# Substitutions at an antibody interface with a GNAT acetyltransferase

We start with an antibody Fv that sits against a set of strands and nearby loops on its target, a GNAT family acetyltransferase from Brevibacterium. Every structure here is predicted, and every effect comes from comparing computed interfaces, with nothing measured.

The target: MLRPFLAQTVNWSIDSPPLSDAQIAADDVLAGYLDGWGRPGDTGVVILDEEEQAVGAAWVRLPHDGWRGLGWAGDQIPELRIAVDPAAQGNGYGTHLLRAVLDLLRLSGRGSVSLAVHELNTAGEFFAANGFVIAGREGGADILLRSI

The starting design: VH: DVQLQESGPSLVKPSQTLSLTCSVTGDSITNELWSWIRKFPGNRLEYMGFVLSEDDAIYNPSLKSRISITRDTSKNQYYLDLNSVTTEDTATYYCANHNGDYWGQGTLVTVSA VL: DIVLTQSPATLSVTPGNSVSLSCRASQSVSNFLHWYQQKSHESPRLLIKYASQSASGIPSRFSGSGSGTDFTLSINSVETEDFGMYFCQQQSGFLITFGGGTKLEIK

Modelled complex:
């Protein structure tokens, strides 16, 4: 269920050729956001429309043996991915997803969360409005951090 | 409007721990990342690190063995502890948010026998 | 470590004239370069972020340019309140460093 949303986070720019599902699966960093889902620290939410179709998702994962995501800020800091289908955007789903996953992290005893956003990606404005701060930059990506 | 104020001793003896408090008003400390920066005599600035949560902080590697930055959300305060100080730690210490939009007024700390 | 070299160390100017301050990085920092002003007995004040973006409330006479390793802060028609120290700041990963500063003083 989450793989279409992972692809949306990877293929954020219409100005760049999209990576296929096979190309994402072959990239150990990108694939690691979902490979072997069910590890300690994995948690996520999906949001459904009135017809019970998933229109967005937010999930987090800790670094694990040999894997670090693009937004790594420390081995105890979970890294977030979030996407809402373009047709469903503008309905507050992103904010609801983010609040829901932050609540799950708080209940699990986590005090912070990170994510990577390409420096040219305008989605950074959404995260800034929701309390994320650009706290680092690596390889053309901003590393955003939020206190919980 | 967000306001920051440093407080703590102005004089610390070598080998002791330098402890400072930053009091934040006008916003919750959970809404930002909060930093300590110091300015040495001669106008050299050094970024010391920032705090994310009770369990998470990111430090300048040059200080990592002796620095701790912590927060107390119930008091809306965050703290600097710098262990094993020497005279080379004499500086004006500032609290600020990570983005640099808000700064405290600064507090001069002298390390002297 | 990325070293930021600011030049000149001191710049004397008559109010009303325009100046440029240089910051050079030892390796590329893309556009992750900020400029601060610090007047005597004051805290640093953010002027320019990400090489060229004006911070909130900053007069339009301040502007920034450059990318990679070579950055410039420009002040058109310097005013008497502009005298003081100017610092550039960069970030690589999570490591933040500052330049040594340029003192802007009255000629």
């Amino acid at each position: 269920m989450l793989r279409p949303f992972l692809a949306q986070t990877v293929n954020w720019s219409i100005d760049s050729p999209p990576l296929s599902d096979a190309q994402i699966a072959a990239d150990d960093v990108l694939a690691g956001y979902l490979d072997g889902w069910g590890r300690p620290g994995d948690t996520g939410v999906v949001i459904l429309d009135e017809e019970e179709q998933a229109v967005g998702a937010a999930w987090v994962r800790l670094p694990h043996d040999g894997w670090r995501g693009l937004g790594w800020a420390g081995d105890q800091i979970p890294e977030l991915r979030i996407a809402v289908d373009p047709a469903a955007q503008g309905n507050g789903y992103g904010t609801h997803l983010l609040r829901a996953v932050l609540d799950l992290l708080r209940l699990s005893g986590r005090g912070s969360v990170s994510l990577a956003v390409h420096e040219l990606n305008t989605a950074g404005e959404f995260f800034a409005a929701n309390g994320f701060v650009i706290a680092g930059r690596e390889g053309g990506a901003d590393i955003l951090l939020r206190s919980i | 409007d967000v306001q920051l104020q440093e407080s703590g001793p102005s004089l610390v003896k070598p080998s002791q721990t330098l402890s400072l408090t930053c009091s934040v008003t006008g916003d919750s400390i959970t809404n930002e990342l909060w930093s300590w920066i110091r300015k040495f005599p001669g106008n050299r600035l050094e970024y010391m690190g920032f705090v994310l949560s009770e369990d998470d902080a990111i430090y300048n590697p040059s200080l990592k063995s002796r620095i701790s930055i912590t927060r107390d959300t119930s008091k809306n305060q965050y703290y600097l502890d710098l262990n094993s100080v020497t005279t080379e730690d004499t500086a004006t210490y500032y609290c600020a948010n990570h983005n640099g939009d808000y700064w405290g007024q600064g507090t001069l700390v002298t390390v002297s026998a | 470590d990325i070293v930021l070299t600011q030049s000149p160390a001191t710049l004397s100017v008559t109010p009303g004239n325009s100046v440029s301050l240089s910051c050079r990085a030892s390796q590329s920092v893309s556009n992750f370069l900020h400029w601060y002003q610090q007047k005597s007995h004051e805290s640093p004040r953010l002027l320019i972020k990400y090489a060229s973006q004006s911070a909130s409330g900053i007069p339009s006479r301040f502007s920034g340019s450059g990318s990679g390793t070579d950055f410039t802060l420009s002040i058109n028609s310097v005013e008497t309140e502009d005298f003081g120290m100017y610092f550039c700041q960069q970030q690589s990963g999570f490591l933040i460093t500052f330049g040594g500063g340029t003192k802007l003083e009255i000629k």

Antibody residues carry HC for the heavy chain or LC for the light chain, and unprefixed residues belong to the target. Numbering is sequential along each chain.

On the heavy side, HC L33, HC F50 and HC L52 gather around the target's L145, while HC H98 rests on V133 and A135. On the light side, LC F32 and LC F94 lie along the strand from I134 to R137. Each step is compared with the baseline, our best design so far.

## Step 1: HC L33V + HC L52V

Following HC L33V + HC L52V, predicted binding is greatly reduced, so the baseline stays. HC L33, in CDR-H1, covers V133 and L145, and HC L52, in CDR-H2, covers S112 and L145. With both shortened, the antibody has no reliable placement. Lost reach toward L145 is plausible, but we cannot blame either substitution alone.

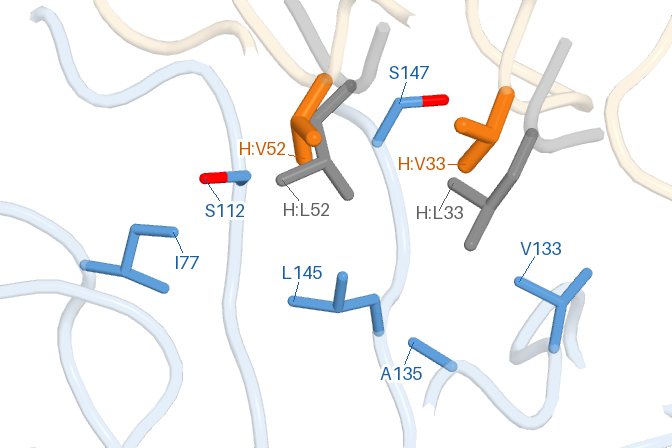
HC L33V + HC L52V near V133, S112 and L145, with old side chains gray, new ones orange and target residues blue. Each close-up shows one of several predicted models, with close polar atoms joined by dashes; a bond that most other predictions lack is treated as absent in the text.

## Step 2: LC G93K

In terms of predicted binding, LC G93K leaves the antibody on par with the baseline, and we keep glycine. This CDR-L3 position retains its backbone hydrogen bond with R137, and lysine adds a salt bridge to E138. Meanwhile some packing on A135 and G136 disappears elsewhere, which may cancel the benefit.

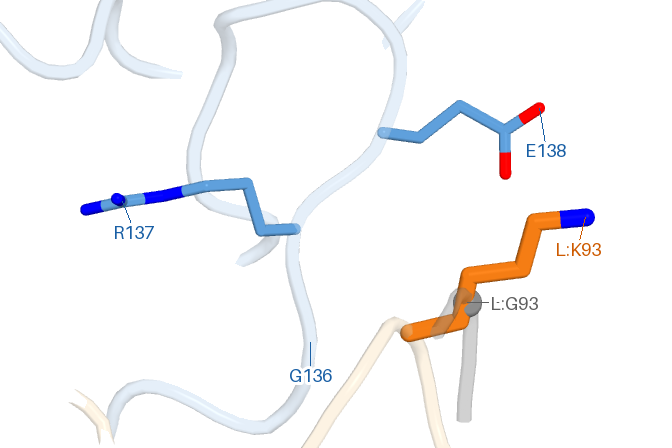
LC G93K beside target G136, R137 and E138.

## Step 3: HC I58F + LC Q91N

In the presence of HC I58F + LC Q91N, modelled binding appears enhanced, and both enter the baseline. In CDR-H2, isoleucine only grazes A73 and L145, whereas phenylalanine settles against A73 and I77, presumably because the larger ring can reach this nonpolar loop surface.

In CDR-L3, the shorter asparagine gives up glutamine's hydrogen bond to the A135 backbone, and neighbouring LC S92 now pairs backbones with R137. The gain belongs to the two substitutions together.

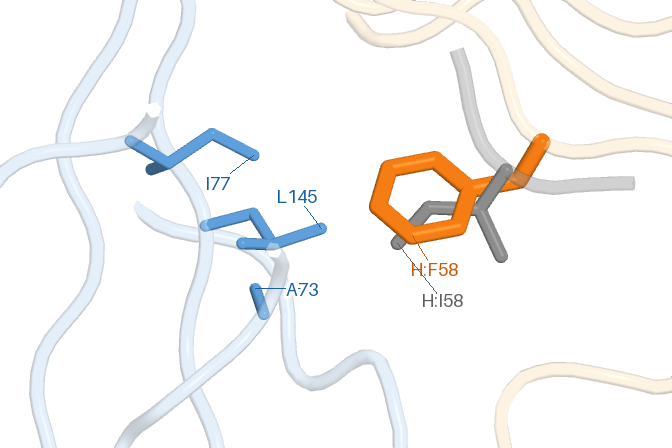
HC I58F with target A73, I77 and L145.

## Step 4: LC G93R

We assess LC G93R, and the computed verdict is inconsequential, so glycine stays. In this baseline, glycine merely brushes A135 and G136. Arginine extends that faint contact to R137 and E138 without forming a salt bridge. LC N31 regains a hydrogen bond to R137, to no evident advantage.

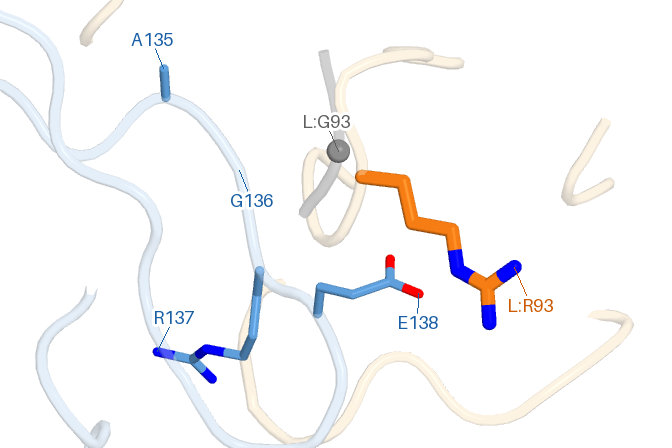
LC G93R along target A135 to E138.

## Step 5: HC L52D + LC N31R

Following HC L52D + LC N31R, predicted binding falls sharply, and we keep neither. No dependable pose emerges, so we reason from the old contacts. Aspartate would put a charge where leucine meets S112 and the hydrophobic L145. Arginine in CDR-L1 would bring a positive charge near R137. Either could be unwelcome.

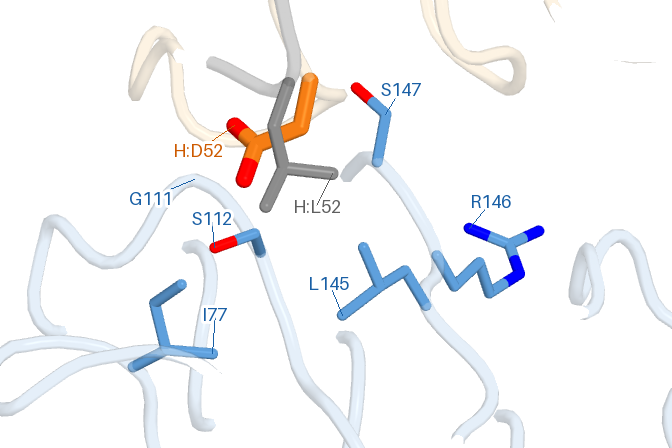
HC L52D laid onto the earlier design's pose, near target S112, L145 and S147.

## Step 6: LC S92F

For binding the target, LC S92F is predicted to make the antibody far inferior to the baseline, and it is dropped. The serine's backbone hydrogen-bonds to that of R137, and with phenylalanine the complex cannot be placed with confidence. Backbone pairing needs a close approach, which a bulky ring may obstruct.

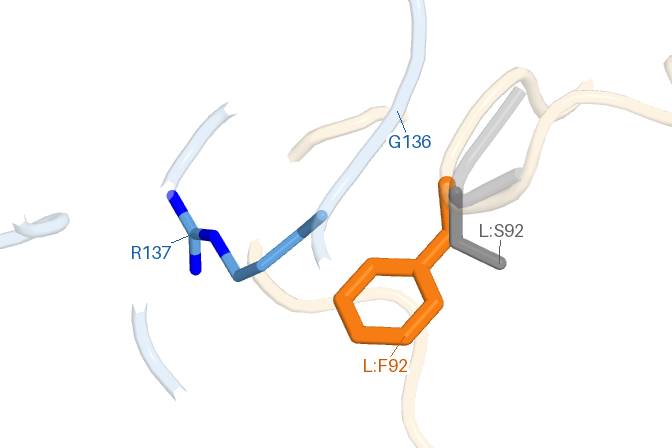
LC S92F next to target G136 and R137.

## Step 7: HC H98F

With HC H98F present, computed binding appears enhanced, and we carry it forward. This CDR-H3 histidine now rests only on V133, while phenylalanine covers both V133 and A135. Elsewhere, HC T30 gains a backbone hydrogen bond to S147, and HC L33 reaches R146. Here a single substitution earns the credit, probably because a nonpolar ring suits valine and alanine better than a polar imidazole does.

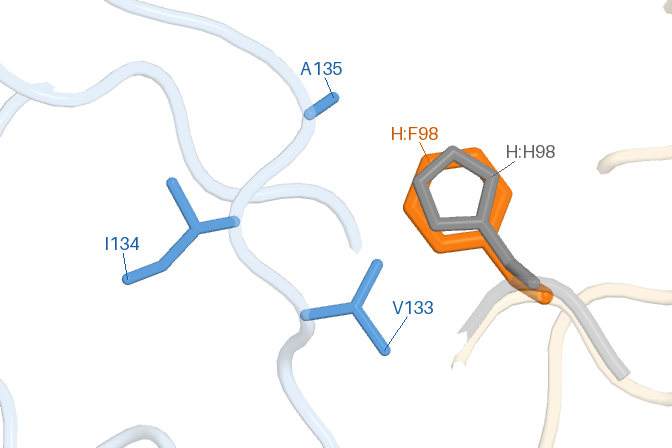
HC H98F facing target V133, I134 and A135.

## Step 8: HC F58L + LC S30A

For HC F58L + LC S30A, the predicted verdict is strongly detrimental, and the baseline holds. Leucine loses the ring's packing against I77 and only skims A73. In CDR-L1, serine and alanine alike hardly meet R137. The contacts therefore point toward the missing ring, although the pair does not isolate it.

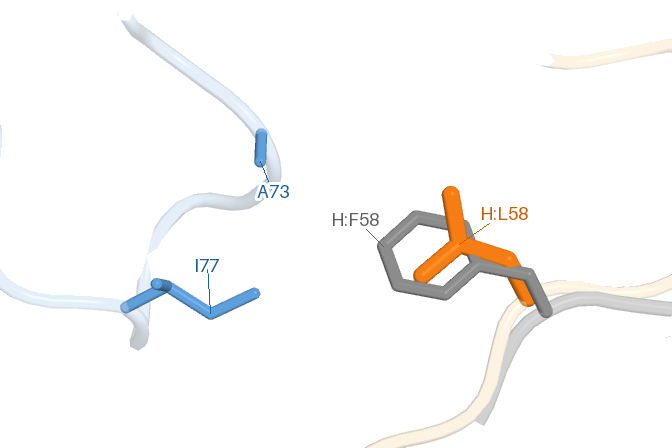
HC F58L beside target A73 and I77.

## Step 9: HC T30S + HC F58V

Following HC T30S + HC F58V, expected binding is much reduced, and both are discarded. In CDR-H1, serine preserves the backbone hydrogen bond to S147 but, lacking threonine's methyl group, no longer leans on I148. Valine at HC 58 loses I77 and makes no lasting contact at all. Both losses of nonpolar packing may contribute.

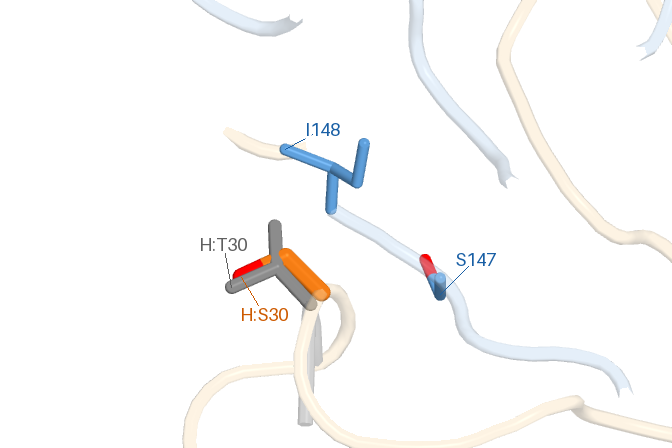
HC T30S with target S147 and I148.

## Step 10: HC F58I + LC N91Q

In terms of modelled binding, HC F58I + LC N91Q makes the antibody inferior to the baseline, which we retain. This undoes step 3. Glutamine again finds the target backbone, now at I134, but isoleucine lets go of I77. The variant also gains hydrogen bonds to S112 and R137, yet these apparently cannot repay the packing lost at I77, R146 and I148.

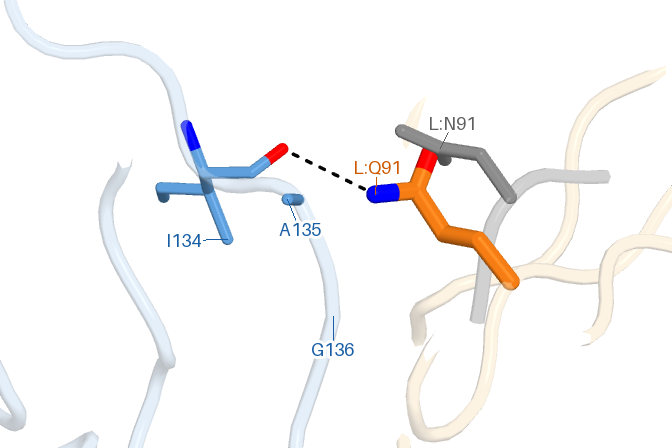
LC N91Q alongside target I134, A135 and G136.

## Step 11: HC T30N + HC S53Y

In the presence of HC T30N + HC S53Y, predicted binding appears greatly diminished, so neither stays. Asparagine holds the backbone bond to S147 but loses I148. Tyrosine, in CDR-H2, lies against G111 just as serine does, so its bulk finds no new partner. Framework residue HC R71 also loses its hydrogen bond to the I148 backbone, suggesting that this edge of the interface is disturbed.

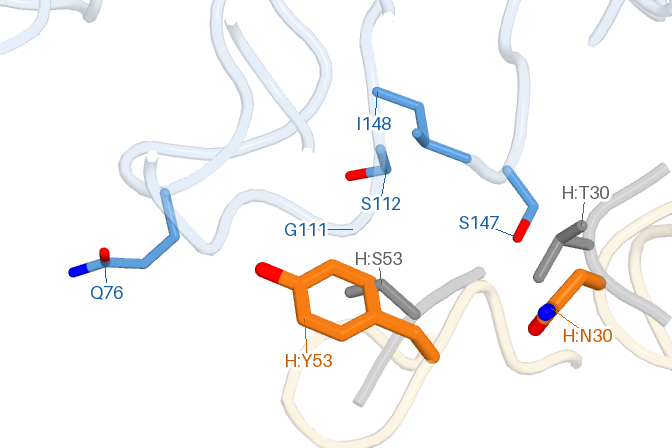
HC T30N + HC S53Y near target G111, S147 and I148.

## Step 12: HC F98V + LC S30G

We assess HC F98V + LC S30G, and the computed verdict is heavily detrimental, leaving the baseline unchanged. Valine loses both V133 and A135, and glycine gives up serine's marginal touch on R137. The likelier cause is HC 98, where a hydrophobic side chain presumably helps only if it reaches the strand.

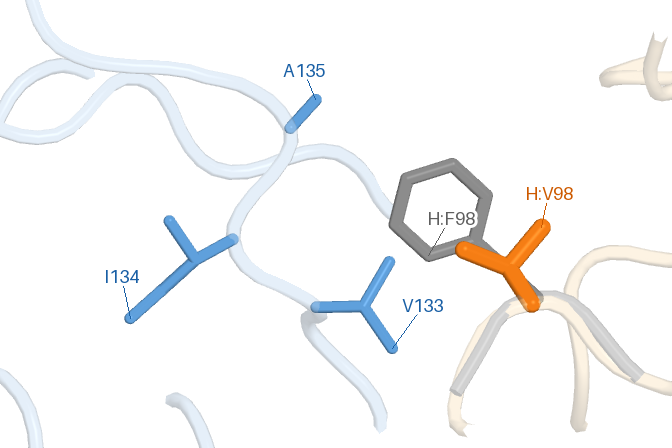
HC F98V opposite target V133, I134 and A135.

## Step 13: HC L52V + LC I96A

Following HC L52V + LC I96A, predicted binding is enhanced, and the pair joins the baseline. Valine gives up I77 but keeps S112, L145 and the backbone hydrogen bond to S147, and now also nestles against S147. LC 96, in CDR-L3, has no persistent target contact before or after.

Elsewhere, HC F58 reaches L145, HC D56 hydrogen-bonds to S112, and LC F94 pairs backbones with A135, while HC T30 releases S147 and I148. The smaller side chains may let the loops settle differently. Recall that HC L52V also appears in step 1, so that loss may reflect HC L33V or the different background.

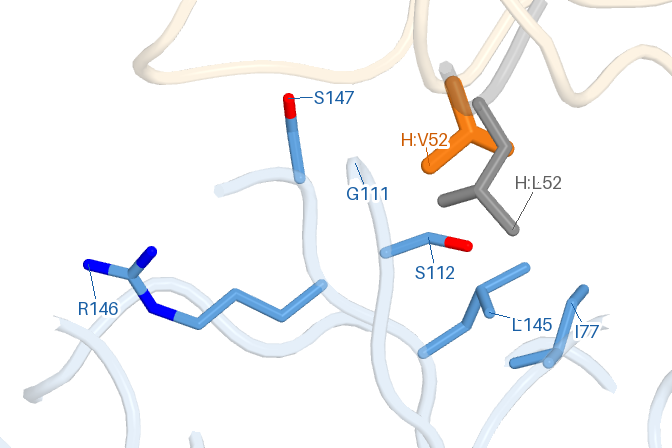
HC L52V among target I77, S112, L145 and S147.

## Step 14: HC F98M + LC S92G

As a binder, HC F98M + LC S92G is predicted to be far inferior to the baseline, and we set it aside. Methionine still covers V133 and A135, but glycine loses the backbone pairing with R137. Glycine may loosen the loop, and flexible methionine may fit less well than a rigid ring. We cannot separate the two.

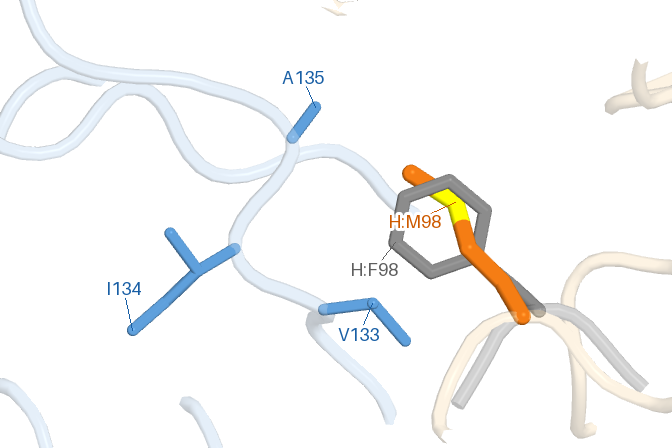
HC F98M with target V133, I134 and A135.

## Step 15: HC L33N + LC S30Y

With HC L33N + LC S30Y present, modelled binding appears severely diminished, and the baseline stands. Beforehand, HC L33 rests on L145 and LC S30 on R137. Afterwards, there is no trustworthy pose to inspect. A polar amide may suit L145 poorly, and tyrosine may crowd R137.

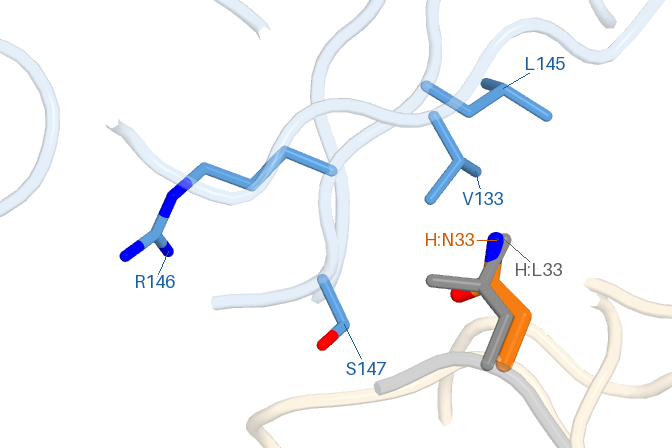
HC L33N near target V133, L145 and R146.

## The resulting design and what this target wants

The best design comes from step 13 and carries HC L52V + HC I58F + HC H98F + LC Q91N + LC I96A. It is predicted to bind far better than the start, with a confidently modelled interface.

Its sequence: VH: DVQLQESGPSLVKPSQTLSLTCSVTGDSITNELWSWIRKFPGNRLEYMGFVVSEDDAFYNPSLKSRISITRDTSKNQYYLDLNSVTTEDTATYYCANFNGDYWGQGTLVTVSA VL: DIVLTQSPATLSVTPGNSVSLSCRASQSVSNFLHWYQQKSHESPRLLIKYASQSASGIPSRFSGSGSGTDFTLSINSVETEDFGMYFCQQNSGFLATFGGGTKLEIK

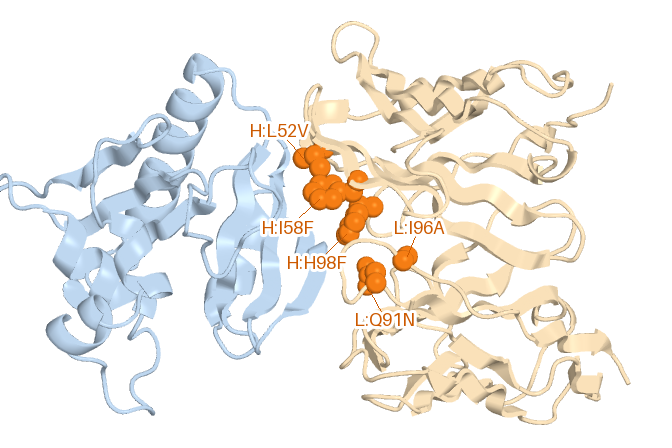
The whole final complex, with the target pale blue, the antibody pale orange and side chains that differ from the start as orange spheres.

The predictions favor nonpolar cover: phenylalanine at HC 98 over V133 and A135, phenylalanine at HC 58 over A73 and I77, and HC L33, HC F50 and a compact aliphatic residue at HC 52 around L145. They also favor CDR-L3 pairing backbones with the target strand, through LC S92 at R137 and LC F94 at A135. HC D56 and HC R71 supply supporting hydrogen bonds.

They argue against aliphatic replacements for the rings at HC 58 and HC 98, shorter or polar residues at HC 33, aspartate at HC 52, and phenylalanine or glycine at LC 92, though most of that evidence comes from paired substitutions. A positive charge at LC 93 brings no predicted gain.